The target is NADPH-dependent 7-cyano-7-deazaguanine reductase from Acidithiobacillus ferrooxidans.

Target sequence: MPSQPSRELERFSNPHPERDYVVHMDLPEFTCLCPLTGQPDFAHFMLDFIPDQHNVELKSLKLYLWSFRDEGAFHEAMTNRIADDLIGLINPRYLRLLGRWYVRGGITTDVLIEHRQPGWQNPDILGQLPTVRWAQHQPGH

Starting minibinder sequence: GMSEKAREARLREVLLLMQETYAFIMKSIIYKDIRGAEEGYAALDELIVEFDELAGNFEKSEKNFREALQEIIVHSRGWFAELKAQ

All structures and binding outcomes here are predicted by computation, and none is measured.

## Candidate 1

Problem: What happens if the binder changes from Y to F at position 22, in helix 1?

Solution: Computed binding goes up, and this becomes the parent sequence. Either ring rests against target F42, so removing the hydroxyl may simply suit a nonpolar neighbor. Elsewhere, binder L69 reaches the same target ring, while binder N64 loses a backbone hydrogen bond to target Q39.

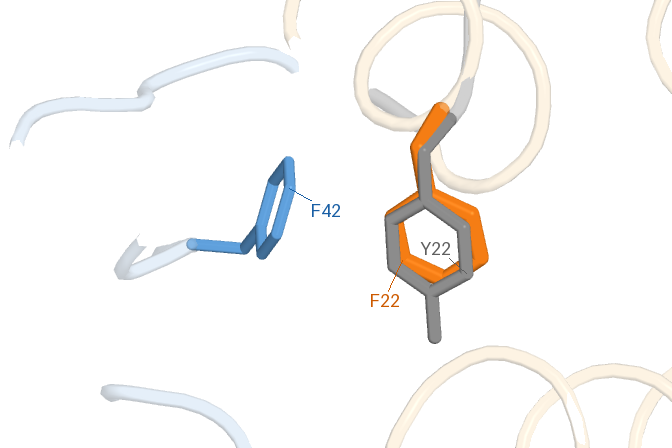
Y to F at position 22 beside target F42, with the old side chain gray, the new one orange and the target blue. Dashes in these pictures mark polar contacts in a single prediction; the description keeps to bonds found in a majority of the models.

## Candidate 2

Problem: In helix 3, what do H to M at position 75 and W to Q at position 79 do?

Solution: Predicted binding is about level, so the parent sequence stays. Binder M75 meets target V103 as histidine did. Q79 trades tryptophan's hydrogen bond to the target H137 backbone for one to Y102, an exchange that may roughly balance.

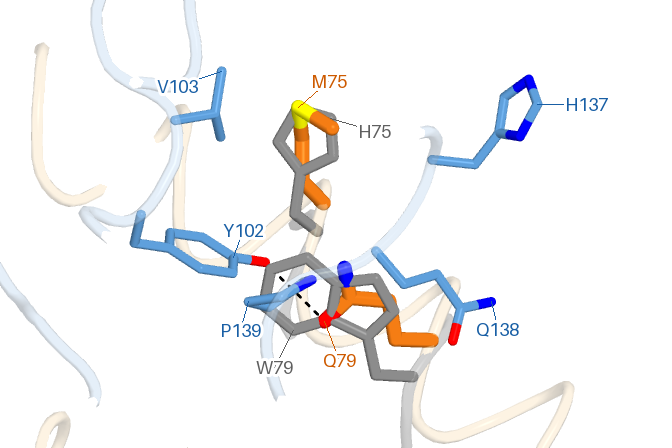
H to M at position 75 and W to Q at position 79, with target Y102, V103, H137 and P139.

## Candidate 3

Problem: How does the binder fare with Q to M at position 19, in helix 1, and N to A at position 64, in helix 3?

Solution: It is expected to be a stronger binder, and both mutations carry forward. Binder M19 gives up hydrogen bonds to target T31 and the C32 and R69 backbones, and lies against T31, C32, L33, P40 and F42. Binder A64 loses asparagine's bond to the target T37 backbone. Nonpolar packing may repay these losses, but neither mutation is tested alone.

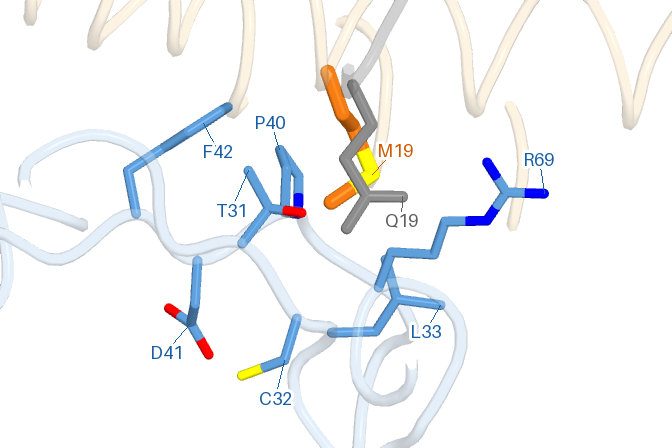
Q to M at position 19, with target T31, C32, L33, P40, F42 and R69.

## Candidate 4

Problem: What does a hydroxyl do, added by A to S at position 64?

Solution: Computed binding hardly moves, and alanine stays. Where alanine grazes target T37 and Q39, serine hydrogen-bonds to Q39. Such a bond may only repay the cost of shedding water.

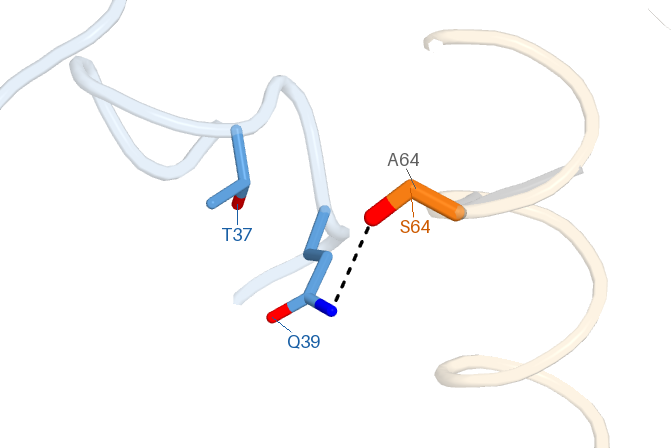
A to S at position 64, with target T37 and Q39.

## Candidate 5

Problem: What follows from A to S at position 23, in helix 1, with H to W at position 75?

Solution: The modelled interaction is essentially unchanged, and neither mutation is kept. Binder S23 touches target E29 as alanine does. W75 keeps target V103 and adds Y102 and P139, but binder M26 and W79 lose contacts on that patch, perhaps cancelling the benefit.

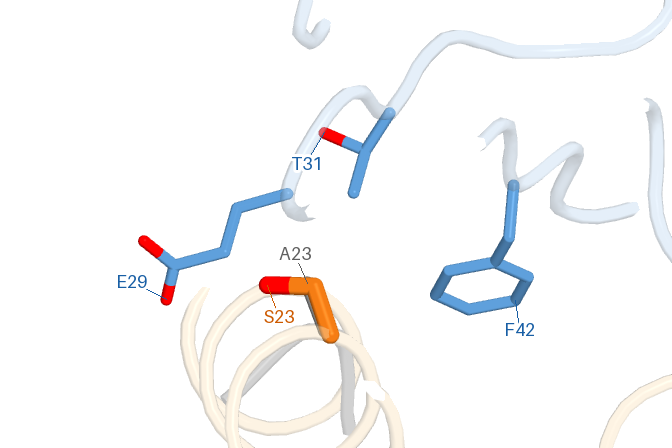
A to S at position 23, with target E29, T31 and F42.

## Candidate 6

Problem: Take I to W at position 30, in helix 1, and H to M at position 75. Which way does the prediction move?

Solution: This is probably a predicted loss, and the parent sequence stands. Binder W30 retains target H44 and P139 and spreads onto D26, P28 and H137, while M75 still meets target V103. Binder Y31 loses both its hydrogen bond to target D26 and its contact with P28, suggesting that tryptophan displaces its neighbor.

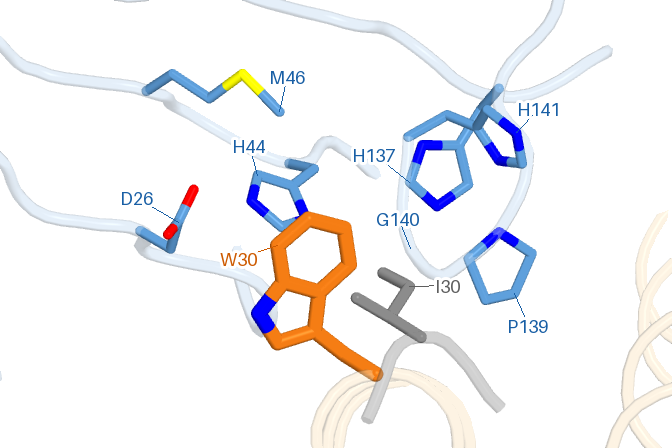
I to W at position 30, with target D26, H44, H137 and P139.

## Candidate 7

Problem: What about A to F at position 23 together with A to T at position 64?

Solution: Computed binding goes down sharply, and both are dropped. In the parent sequence, A23 sits against target E29 and A64 skims target T37 and Q39. The candidate cannot be placed reliably, so its contacts explain nothing, though a ring may be too bulky at position 23.

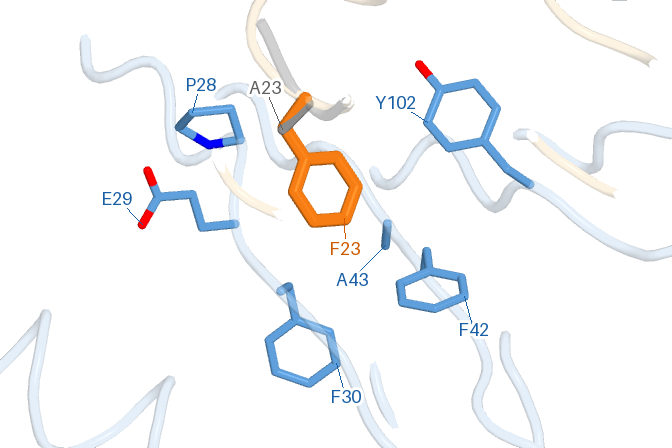
A to F at position 23, with the old binder laid onto the new pose near target E29, F30 and F42.

## Candidate 8

Problem: What is the effect of putting a charge on helix 1, with L to R at position 15?

Solution: The result is a predicted gain, and R15 joins the parent sequence. Neither side chain touches the target consistently here, so direct contacts do not explain it. Farther away, binder A64 gains a backbone hydrogen bond to target Q39, and binder E71 reaches target G105.

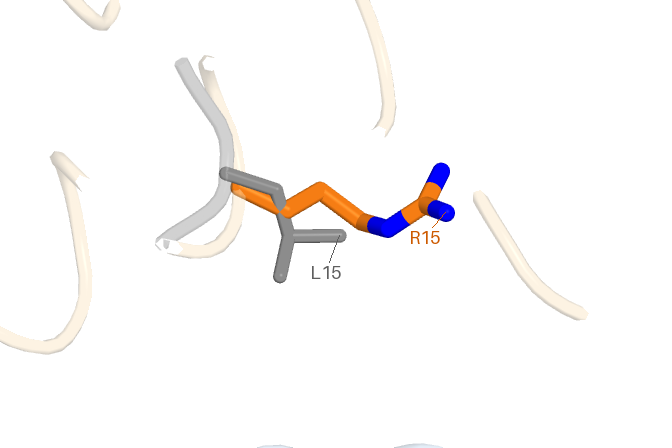
L to R at position 15, with no target residue close enough to draw.

## Candidate 9

Problem: How does the complex respond to A to L at position 23 and, in helix 3, F to M at position 65?

Solution: The modelled interaction gets much weaker, and neither mutation stays. Binder M65 keeps the contact with target P40. L23 reaches beyond target E29 to F30, T31 and F42, but binder M19 loses target T31 and binder L16 loses target R69 and D70. Leucine may wedge helix 1 away, although M65 could share responsibility.

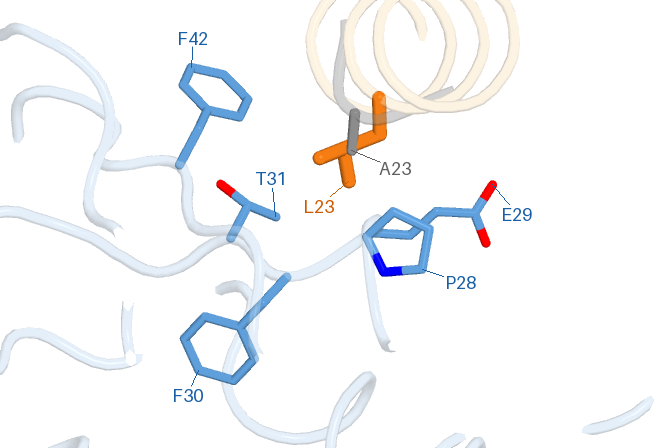
A to L at position 23, with target E29, F30, T31 and F42.

## Candidate 10

Problem: What comes of two adjacent mutations in helix 1, M to Y at position 19 and E to Y at position 20?

Solution: This is expected to be a far weaker binder and is set aside. The mutations remove M19, nestled among target T31, L33 and F42, and E20, which hydrogen-bonds to target W66 and forms a salt bridge with R69. No dependable arrangement emerges for the tyrosines, so crowding and lost charge pairing are only plausible causes.

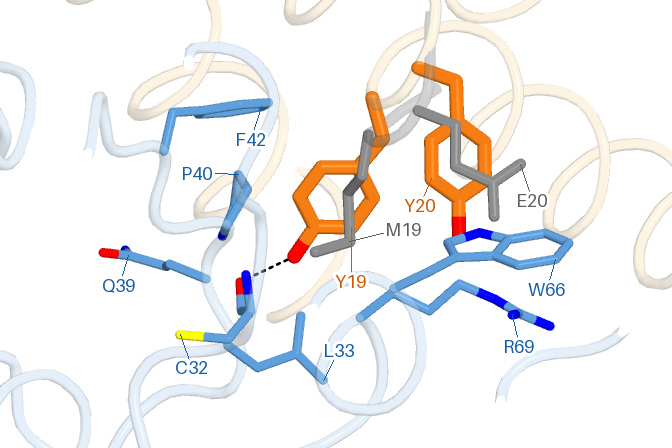
M to Y at position 19 and E to Y at position 20, with target L33, F42, W66 and R69.

## Candidate 11

Problem: Near the end of helix 3, what does E to T at position 82 do?

Solution: Computed binding goes down slightly, so glutamate remains. It brushes target Q138, whereas threonine makes no lasting contact. The distant salt bridge between binder E20 and target R69 also disappears, for no evident reason.

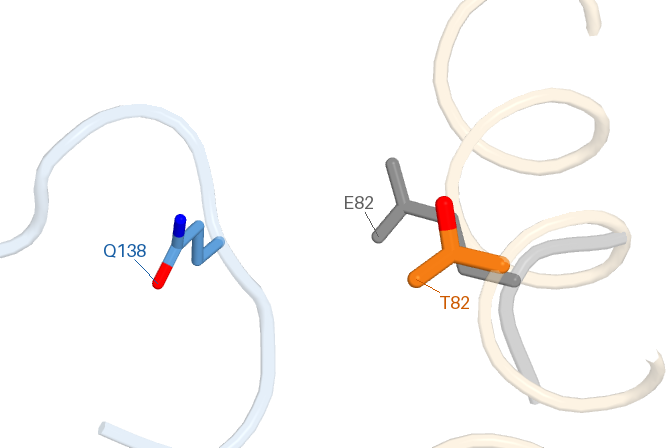
E to T at position 82, with target Q138.

## Candidate 12

Problem: Consider I to M at position 29, in helix 1, and I to L at position 72, in helix 3. What do these nonpolar swaps do?

Solution: They are predicted to destabilize the complex and are not kept. As before, binder residue 29 grazes target P139 and residue 72 meets target F42 and Y102. Other contacts shift, and binder Y31 loses its hydrogen bond to target D26, so the cost may be indirect.

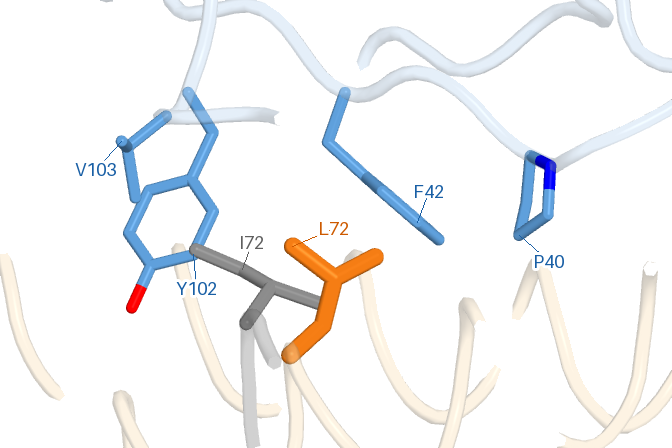
I to L at position 72, with target P40, F42, Y102 and V103.

## Candidate 13

Problem: What results from M to Q at position 19 plus, in helix 3, S to K at position 61 and I to H at position 72?

Solution: There is a slight predicted gain, and all three enter the parent sequence. Binder Q19 exchanges methionine's packing for hydrogen bonds to target T31 and the R69 backbone. K61 loses serine's faint touch on target T37. H72 keeps isoleucine's contacts with target F42 and Y102 and adds hydrogen bonds to the P40 and V103 backbones. A polar ring may suit this mix of aromatic and backbone groups, but its contribution is not isolated.

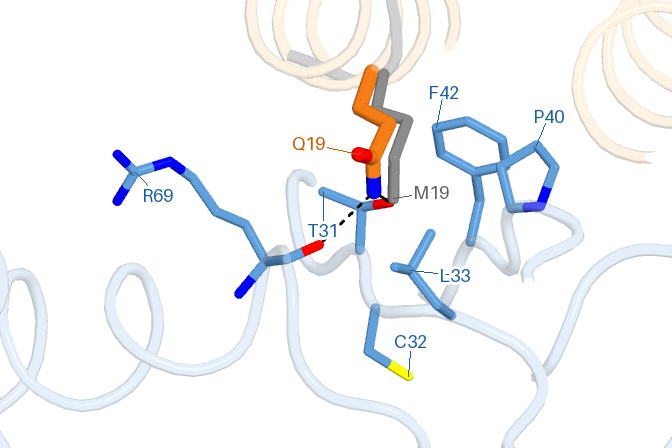
M to Q at position 19, with target T31, C32, P40, F42 and R69.

## Candidate 14

Problem: Where do K to L at position 27, in helix 1, and H to Y at position 75 lead?

Solution: The modelled interaction gets weaker, leaving the parent sequence in place. Binder L27 still lies against target P28 and E29 but cannot form lysine's salt bridge with E29, a likely cost. Y75 keeps target V103, while binder H72 loses its bond to that residue's backbone, so either mutation could matter.

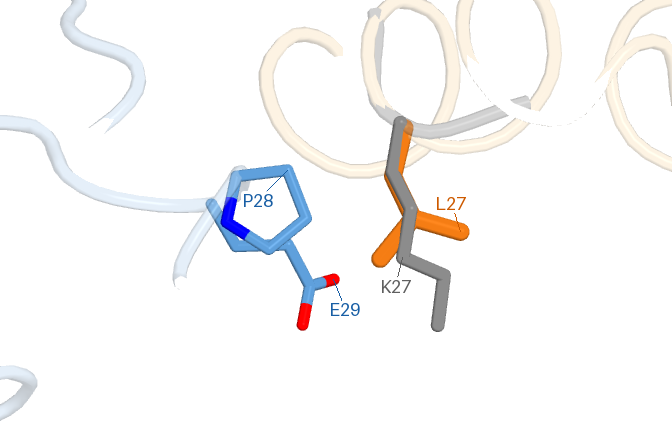
K to L at position 27, with target P28 and E29.

## Candidate 15

Problem: In helix 3, what do A to N at position 64 and A to G at position 68 bring?

Solution: They are predicted to stabilize the complex slightly, and both are kept. Binder N64 regains the hydrogen bond to the target T37 backbone. G68 touches target Q39 and P40 more lightly than alanine, while binder L69 now reaches P40. Glycine usually costs helix stability, but here it may let the helix settle closer.

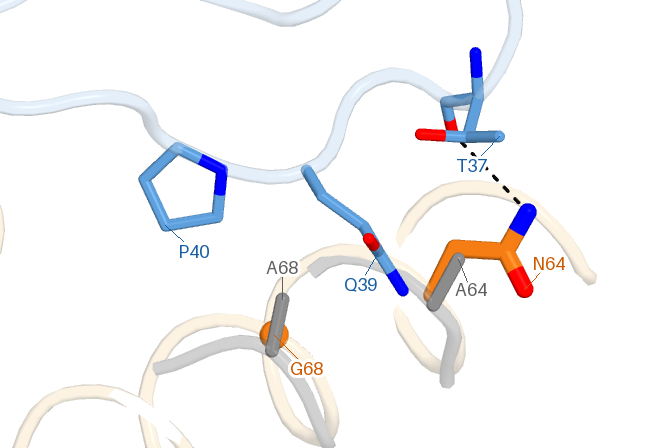
A to N at position 64 and A to G at position 68, with target T37, Q39 and P40.

## What the predictions favor

Candidate 15 is the best overall and is expected to be a far stronger binder than the start.

Final sequence: GMSEKAREARLREVRLLMQETFAFIMKSIIYKDIRGAEEGYAALDELIVEFDELAGNFEKKEKNFREGLQEHIVHSRGWFAELKAQ

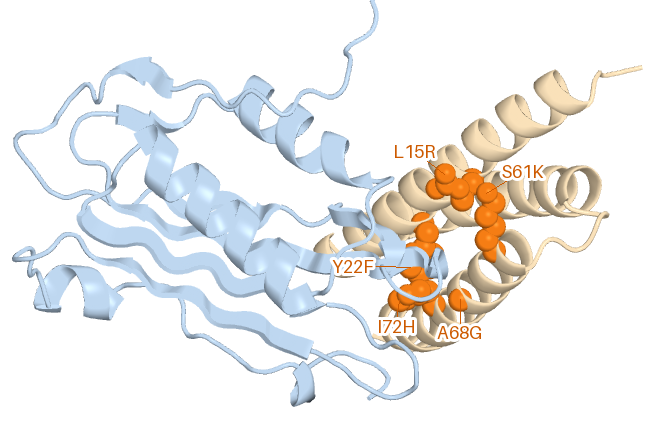
The final complex, with the target pale blue, the binder pale orange and side chains that differ from the start as orange spheres.

The predictions favor a nonpolar center over target P40, F42 and Y102, supplied by binder F22, M26, F65 and L69. Phenylalanine is preferred to tyrosine at position 22, and histidine at 72 both packs and hydrogen-bonds. Position 19 accepts flexible glutamine or methionine.

Around this center, they favor matched charges: binder E20 with target R69, binder K27 with target E29 and, in the final model, binder R12 and R15 with target D70.

They favor a small residue, alanine or serine, at binder position 23. On the evidence of paired mutations, the things to avoid are bulk there, tyrosines at 19 and 20, loss of the charge at 27 and probably tryptophan at 30.